Mutational analysis of a minibinder against a DUF861 domain-containing protein

The target is a DUF861 domain-containing protein from Actinomycetota.

Target sequence: MGASLAPRLPVTTTEESRMAPTAPHFDDPLTLALDVIGPKPNATRGEPVESGKVLFSDAHSETGVWECTAGAFAARREGYRETFCVIAGRGVLRNEDGTETQLAPGALVVTPEGWVGEWDITETVRKVYVVSYTEPRAA

Starting binder sequence: MDAFERIYEILRKAFPDASEEEIEALAYEIYYALKEGSDYNYVKEKIKERIKGPPDEEAAEVLRRLYRG

The two are predicted to dock like this:
């Protein structure tokens, strides 16, 4: 993930603030400018290119927007699960058992920890995602 | 950036104490393993063979970045 070259976001580990945190919000995920990450190194078809922006991160989760151009590549969830909503584009996830999960605007998908499969993108996919870590990450 | 450069950057960030020569060699090995369609465990073991020290968390971070989607 090239867009995550920034340092890890701090996680508050002490009671330094007596006020509850604010609820940040992020307008227009459909049009948010993303940072180019680069070509998928493990592509099996085409030359898909990832872009993304991390909007929120703590020890438990990461929320952001991700985009990837047409092509196919292997993917898996080890140490985390991911919930995402496709907000643009088209393709499929090929599951290990041979079934396909459709990717199209409005699709809400959960890839649980241990999921193994392949993305096969036909029109650039943009998704809003939440990664949930199986174990909290150190700050 | 191309695929090799992306792999190189992922490795350099994960293993800041490794020499440039070690990172470059590993980046080439991963690059060609992925081009040949080598499976996940093969790539995982190559990372762990090449980088000395406590590799589990760093290796896991590299693998997450290579196989995300």
């Amino acid at each position: 993930m090239g867009a995550s070259l920034a340092p890890r976001l701090p996680v508050t580990t002490t009671e330094e603030s007596r006020m509850a945190p604010t609820a940040p919000h992020f307008d227009d995920p459909l049009t948010l400018a993303l940072d180019v990450i680069g070509p998928k190194p493990n592509a099996t078809r085409g030359e898909p290119v990832e872009s993304g922006k991390v909007l929120f991160s703590d020890a438990h989760s990461e929320t952001g927007v991700w985009e990837c151009t047409a092509g196919a590549f292997a993917a898996r969830r080890e140490g985390y699960r991911e919930t995402f909503c496709v907000i643009a584009g088209r393709g499929v996830l090929r599951n290990e058992d041979g079934t396909e999960t459709q990717l199209a605007p409005g699709a809400l998908v959960v890839t649980p920890e241990g999921w193994v499969g392949e993305w096969d993108i036909t029109e650039t996919v943009r998704k809003v995602y939440v990664v949930s870590y199986t174990e909290p990450r150190a700050a | 950036m191309d695929a090799f450069e992306r792999i190189y950057e992922i490795l350099r960030k994960a293993f800041p104490d490794a020499s440039e020569e070690e990172i470059e060699a590993l980046a080439y090995e991963i690059y060609y393993a992925l081009k040949e369609g080598s499976d996940y465990n093969y790539v995982k073991e190559k990372i762990k063979e090449r980088i000395k020290g406590p590799p589990d968390e760093e290796a896991a971070e590299v693998l997450r970045r290579l196989y995300r989607g």

All structures and binding outcomes described here are computed predictions, not measurements.

The first variant carries K13F, R65N and L66M. In the binder, K13 makes no lasting target contact, R65 grazes target K40, and L66 on helix 4 rests against target P41 while its backbone hydrogen-bonds to K40 and N42. Computed binding is essentially unaltered, and the starting design remains the current lead. M66 reproduces the leucine's contacts, suggesting that another long nonpolar side chain can serve here.

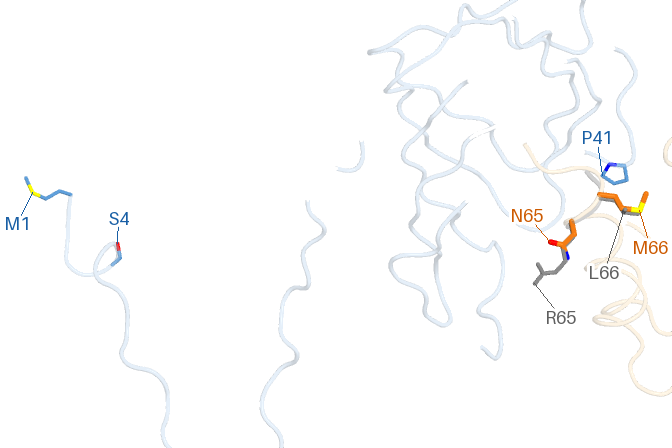
L66M and R65N with target M1, S4 and P41, showing old side chains in gray, new ones in orange and target residues in blue. These views use one predicted model apiece and draw its polar contacts as dashes; the description keeps to bonds found in a majority of the models.

R6Q is paired with L66V. Binder R6, on helix 1, hydrogen-bonds to the target backbone at G38 and P39, lies against G38 and P41, and forms a salt bridge with E50. In the model, the pair leaves the binder worse at binding and is dropped. Q6 only packs against target I37 and G38, and V66 meets N42 in place of P41. Lost polar contacts and poorer coverage of the proline could both contribute.

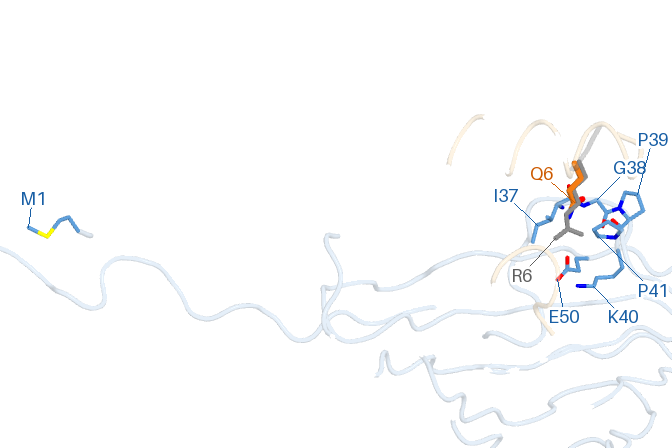
R6Q with target I37, G38, P39, P41 and E50.

K46I alters a helix 3 residue with no stable target contact, and L66I alters the leucine against target P41. This variant is predicted to be a better binder and becomes the current lead. I66 keeps the backbone bond to target K40 and loses that to N42, but packs against both P41 and N42. The backbone of binder G69 also gains a bond to target W119. Isoleucine may fit this loop better, although its effect is not separated from that of K46I.

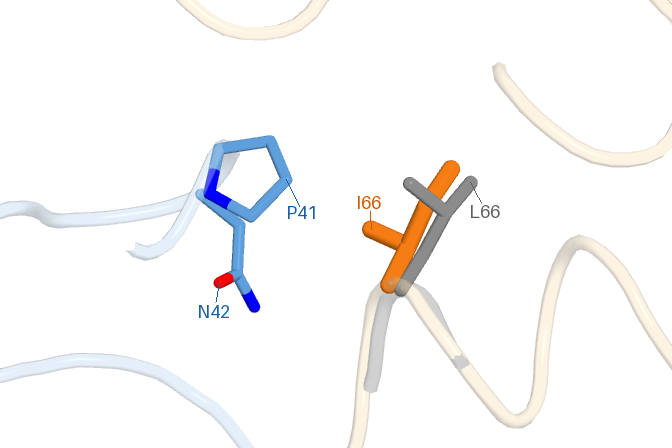
L66I with target P41 and N42.

R6T, R64Q and I66V replace the arginine paired with target E50, a helix 4 arginine lying on target Y80 near R137, and the isoleucine on target P41 and N42. The result is modelled as a far looser binder than the current lead. T6 only skims the target, and V66 again misses P41. These losses seem to outweigh any benefit from Q64, which removes a like-charge pairing and hydrogen-bonds to the backbone of target E78.

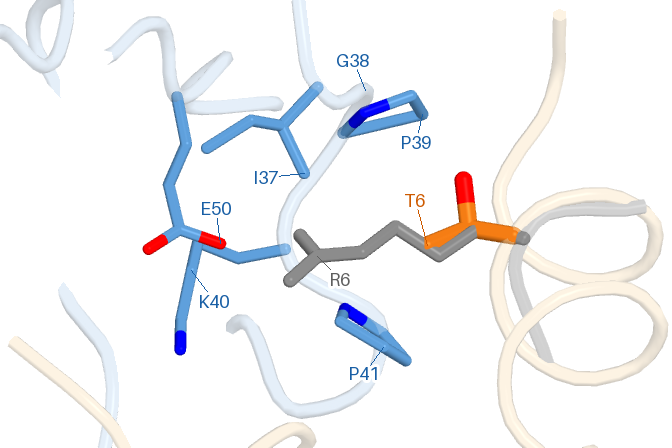
R6T with target I37 through P41 and E50.

The next variant combines A3V, E24D and R68Q. Binder A3 lightly touches target P39 and P41, E24 has no lasting target contact, and R68 forms a salt bridge with target E50 and a backbone bond to K40. Predicted binding improves, and all three mutations join K46I and L66I in the current lead. V3 packs against both prolines, while Q68 exchanges the salt bridge for a hydrogen bond to E50. Better coverage of the nonpolar proline rings is a plausible cause, though this variant does not isolate it.

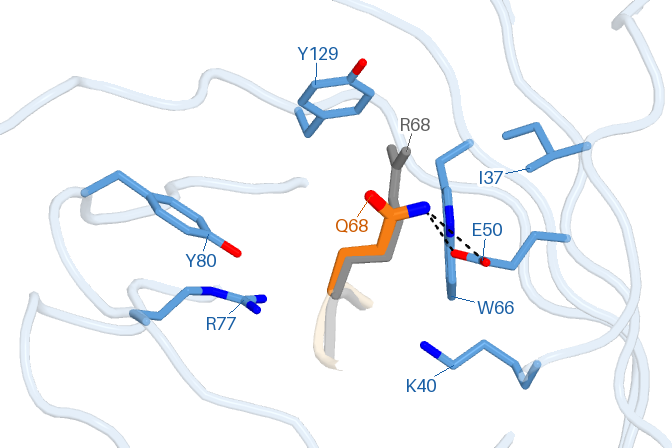
R68Q with target K40, E50, W66 and R77.

R6Y and Y40M change binder R6, which in the current lead simply rests on target P39, and Y40 on helix 3, which lies against target R76. With these mutations, affinity is expected to fall. Y6 spreads over target I37, G38, P39 and P41, and M40 still meets R76, but binder M1, L34 and Y67 lose packing against target P39, N42 and A74, respectively. The binder may shift to accommodate the new side chains.

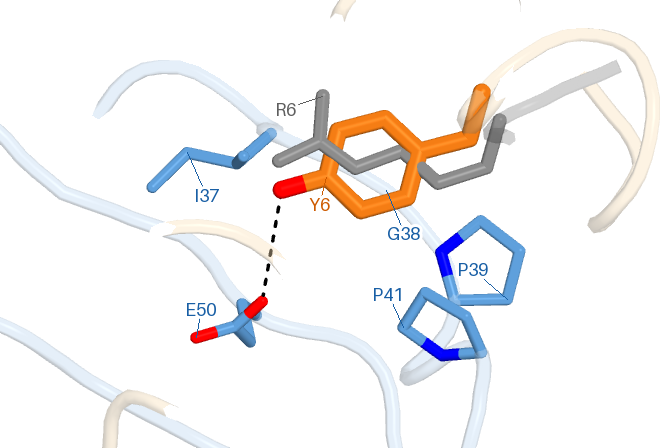
R6Y with target I37, G38, P39, P41 and E50.

E61R, R65N and Y67K all fall on helix 4. Binder E61 forms a salt bridge with target R137, R65 grazes target K40, and Y67 packs against target A74 while pairing backbone to backbone with R76. Computed binding is much weaker, and the binder cannot be placed reliably. Since R65N appeared earlier without evident cost, charge reversal opposite R137 and loss of the aromatic ring are the likelier causes.

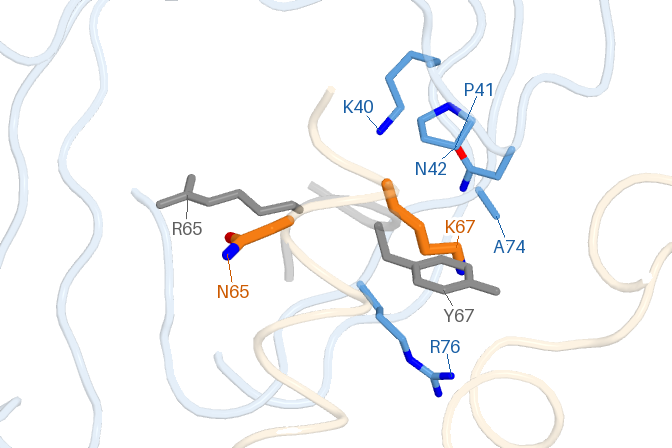
Y67K and R65N, superimposed on the current lead's pose, with target K40, P41, N42, A74 and R76.

R64N and Q68A shorten the binder side chains that contact target Y80 and E50, respectively. In the model, they leave binding no better or worse, and the current lead stands. N64 gives up Y80 for a hydrogen bond to the backbone of target E78, and A68 retains only its backbone bond to target K40. Neither original side chain appears essential.

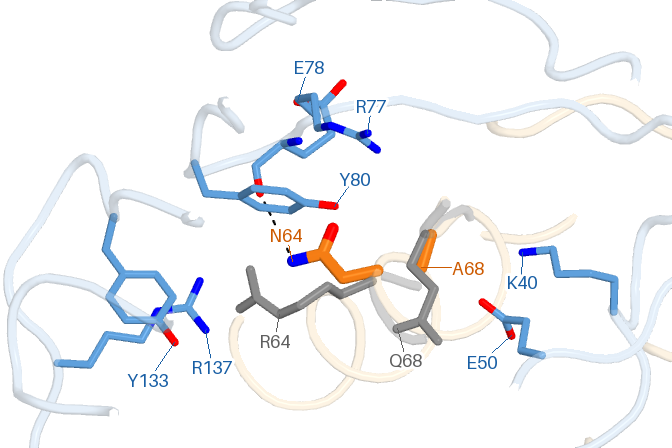
Q68A and R64N with target K40, E50, E78, Y80 and R137.

M1D, R64G and R65K alter binder residues that touch target P39, Y80 and, marginally, K40. The variant is predicted to be a far worse binder than the current lead, with no dependable bound arrangement from which to read contacts. One possibility is that glycine destabilizes helix 4, which carries much of the interface.

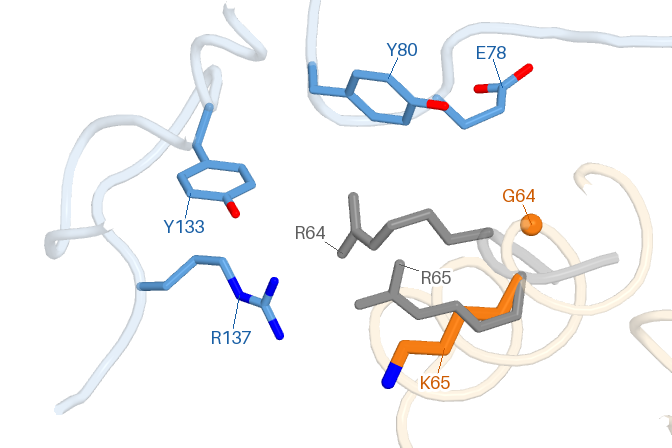
R64G and R65K, superimposed on the current lead's pose, with target E78, Y80, Y133 and R137.

R6N, N41D and Y67F change the arginine on target P39, a helix 3 residue without stable target contact, and the tyrosine on target A74. The resulting binder is modelled as about as tight as the current lead and is not adopted. N6 hydrogen-bonds to the backbone of target P39, and D41 forms a salt bridge with target R76. F67 keeps its backbone pairing but leaves A74, and binder E61 loses target R137, so gains and losses may cancel.

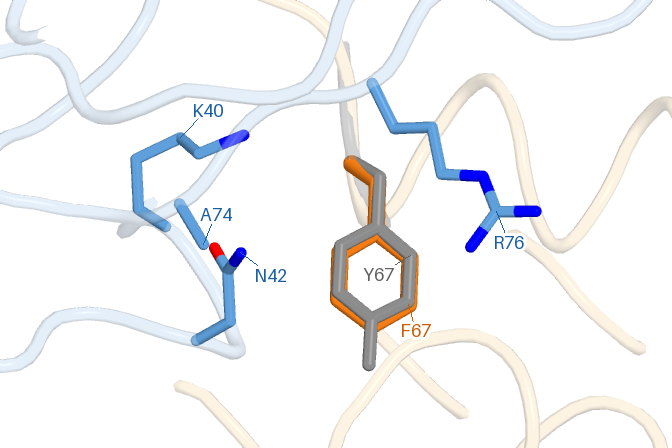
Y67F with target K40, N42, A74 and R76.

R6N is next combined with D2T and I51L. Binder D2 brushes target P39, on which R6 rests, and loop residue I51 has no lasting target contact. Predicted binding holds steady, leaving the current lead in place. N6 again packs against target G38 and bonds to the P39 backbone, which suggests that a small amide can stand in for arginine.

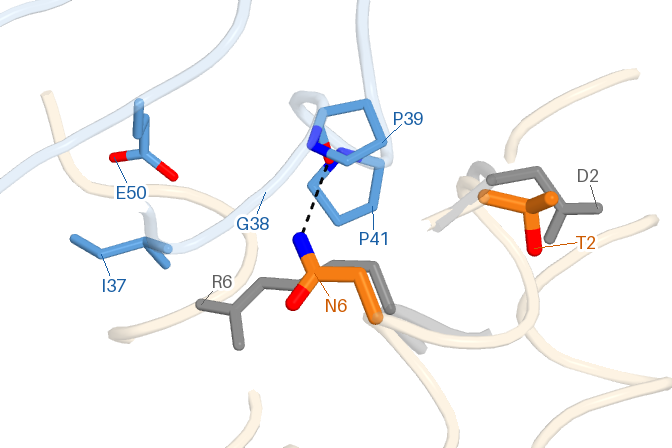
R6N and D2T with target I37, G38, P39, P41 and E50.

D2T and Y67F, beside target P39 and A74, are joined by D17E at a loop position without stable target contact. Affinity is expected to stay about level, and the mutations are not retained. F67 preserves the backbone bond to target R76, so the tyrosine hydroxyl appears dispensable.

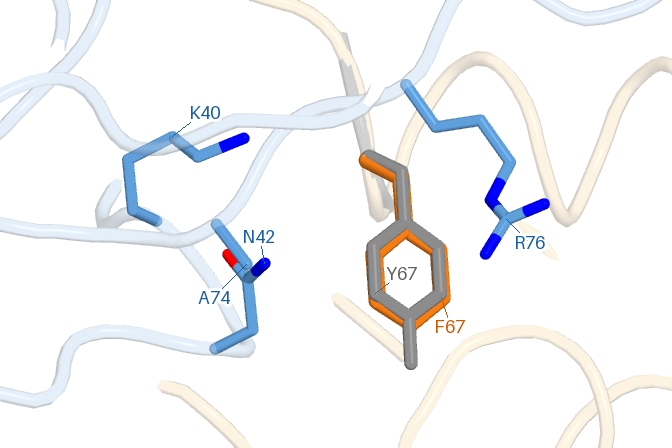
Y67F with target K40, N42, A74 and R76.

D2S, P16K and Q68R affect the aspartate grazing target P39, a loop proline with no persistent target contact, and the glutamine bonded to target E50. Computed binding is about the same, and the current lead is kept. R68 restores the salt bridge to E50 without evident effect. This hints that the earlier gain owed more to A3V than to R68Q.

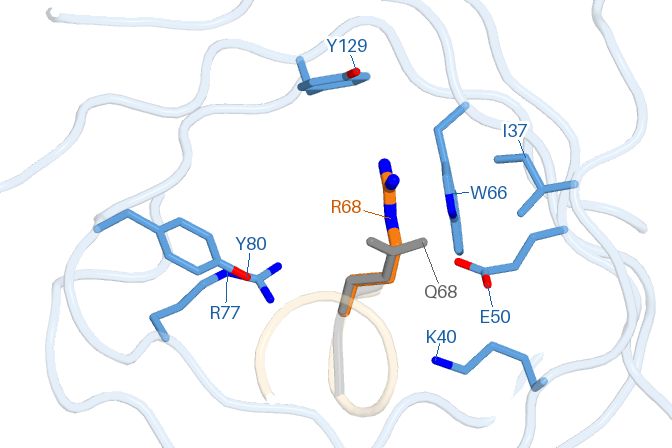
Q68R with target K40, E50, W66 and R77.

M1D and D2A change the binder's N-terminus, where M1 packs against target P39 and D2 only brushes it. In the model, binding is neither better nor worse, so neither is carried forward. D1 leaves the target while A2 settles against P39, perhaps compensating. M1D alone is therefore a less likely explanation for the large loss seen with R64G and R65K.

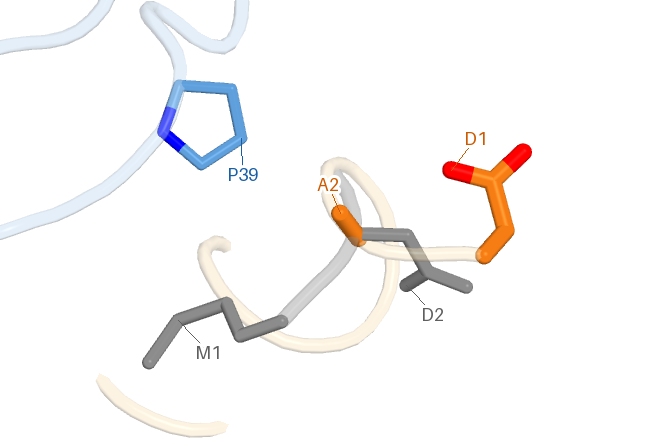
M1D and D2A with target P39, the earlier binder superimposed on the new pose.

I7L, I66L and G69R replace two isoleucines on target P41 and the C-terminal glycine, whose backbone hydrogen-bonds to target R77, W119 and K127. The variant is predicted to bind far worse than the current lead. L7 loses P41, and L66 resumes its original contacts. R69 reaches target E62, W66 and Y129 but loses the bond to K127, and binder Q68 parts from target E50. A bulky terminal residue may displace the tail, with the two leucines possibly adding to the cost.

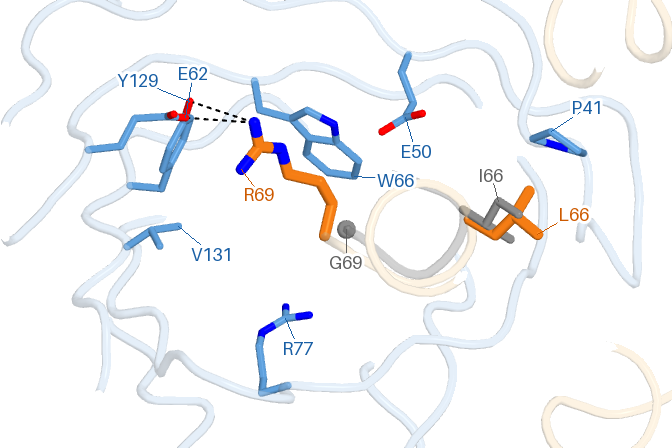
G69R and I66L with target P41, E50, E62, W66, R77 and Y129.

I7V and I10Y lie on helix 1, where binder I7 packs against target P41 and I10 just reaches it. The result is modelled as a looser binder than the current lead. V7 only grazes P41, Y10 makes slight contact with target I37, and binder I66 also comes off P41. Weakened packing around this proline is the likely reason.

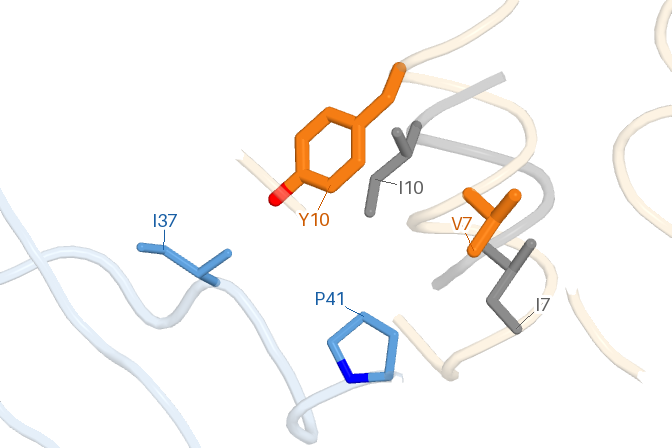
I7V and I10Y with target I37 and P41.

M1Y, V3N and Y40N replace the methionine on target P39, the valine spanning target P39 and P41, and the tyrosine on target R76. Predicted binding deteriorates sharply. Y1 contacts target V36 and P39, and N40 keeps R76 and bonds to target E78, but N3 retains only P41. Binder I66 and Y67 also lose target N42 and A74. A polar amide probably suits the proline surface poorly, although the other mutations may share responsibility.

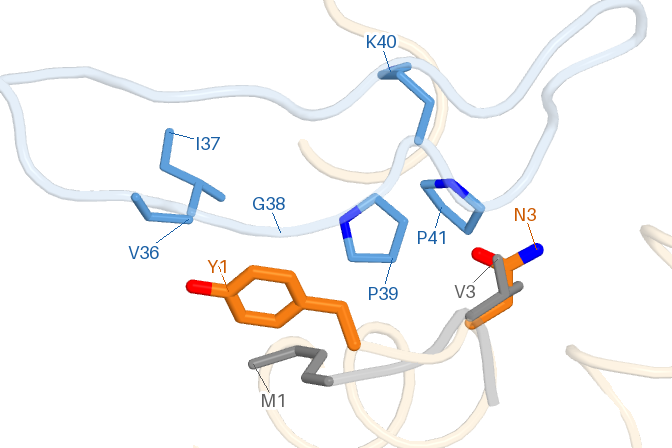
M1Y and V3N with target V36 through P41.

Y40W enlarges the ring against target R76, and I66G removes the side chain against target P41 and N42. With both, affinity is expected to fall steeply, and the model finds no reliable placement for the binder. Glycine would forfeit the loop packing and could fray helix 4, but an effect of the tryptophan cannot be excluded.

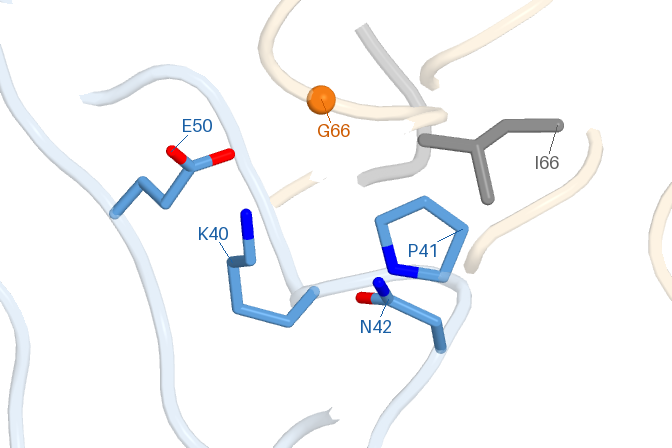
I66G with target K40, P41, N42 and E50.

L34K and Y40A change the helix 2 leucine against target P41 and N42 and the tyrosine against target R76. Computed binding is weaker than that of the current lead. K34 keeps N42 but loses P41, while A40 still touches R76. Loss of nonpolar cover on the proline again offers an explanation, possibly alongside the smaller side chain at position 40.

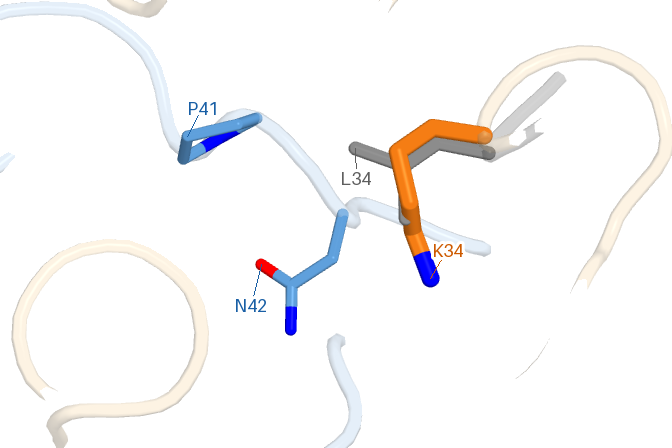
L34K with target P41 and N42.

The best design overall carries A3V, E24D, K46I, L66I and R68Q. It is predicted to bind better than the starting design, and its interface is modelled with confidence.

Final binder sequence: MDVFERIYEILRKAFPDASEEEIDALAYEIYYALKEGSDYNYVKEIIKERIKGPPDEEAAEVLRRIYQG

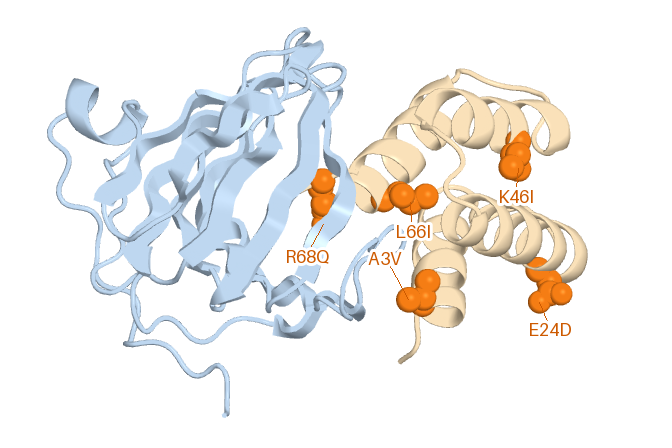
The final complex, with the target in pale blue, the binder in pale orange and side chains that differ from the start as orange spheres.

The predictions favor a binder that surrounds target P39, P41 and N42 with well-fitted aliphatic side chains: valine at binder position 3, isoleucine at 7 and 66, and leucine at 34. Shape appears to matter as well as hydrophobicity, since variants with leucine or valine at 7, or valine at 66, fare worse. They also favor a C-terminal segment anchored through its backbone, with binder 66 and 68 bonding to target K40, an aromatic residue at 67 pairing with target R76, and a terminal glycine reaching target R77, W119 and K127.

Other binder positions are more permissive. Position 68 accepts glutamine, arginine or alanine, position 64 arginine or asparagine, and the first two residues several substitutions. Position 6 accepts arginine or asparagine, whereas variants with glutamine, threonine or tyrosine there lose predicted affinity, as does every variant replacing Y40. Because mutations are tested in groups, these assignments remain inferences. On that basis, the predictions argue against polar or charged residues at binder positions 3 and 34, glycine within helix 4, added positive charge at 61 and 67, and a bulky side chain at 69.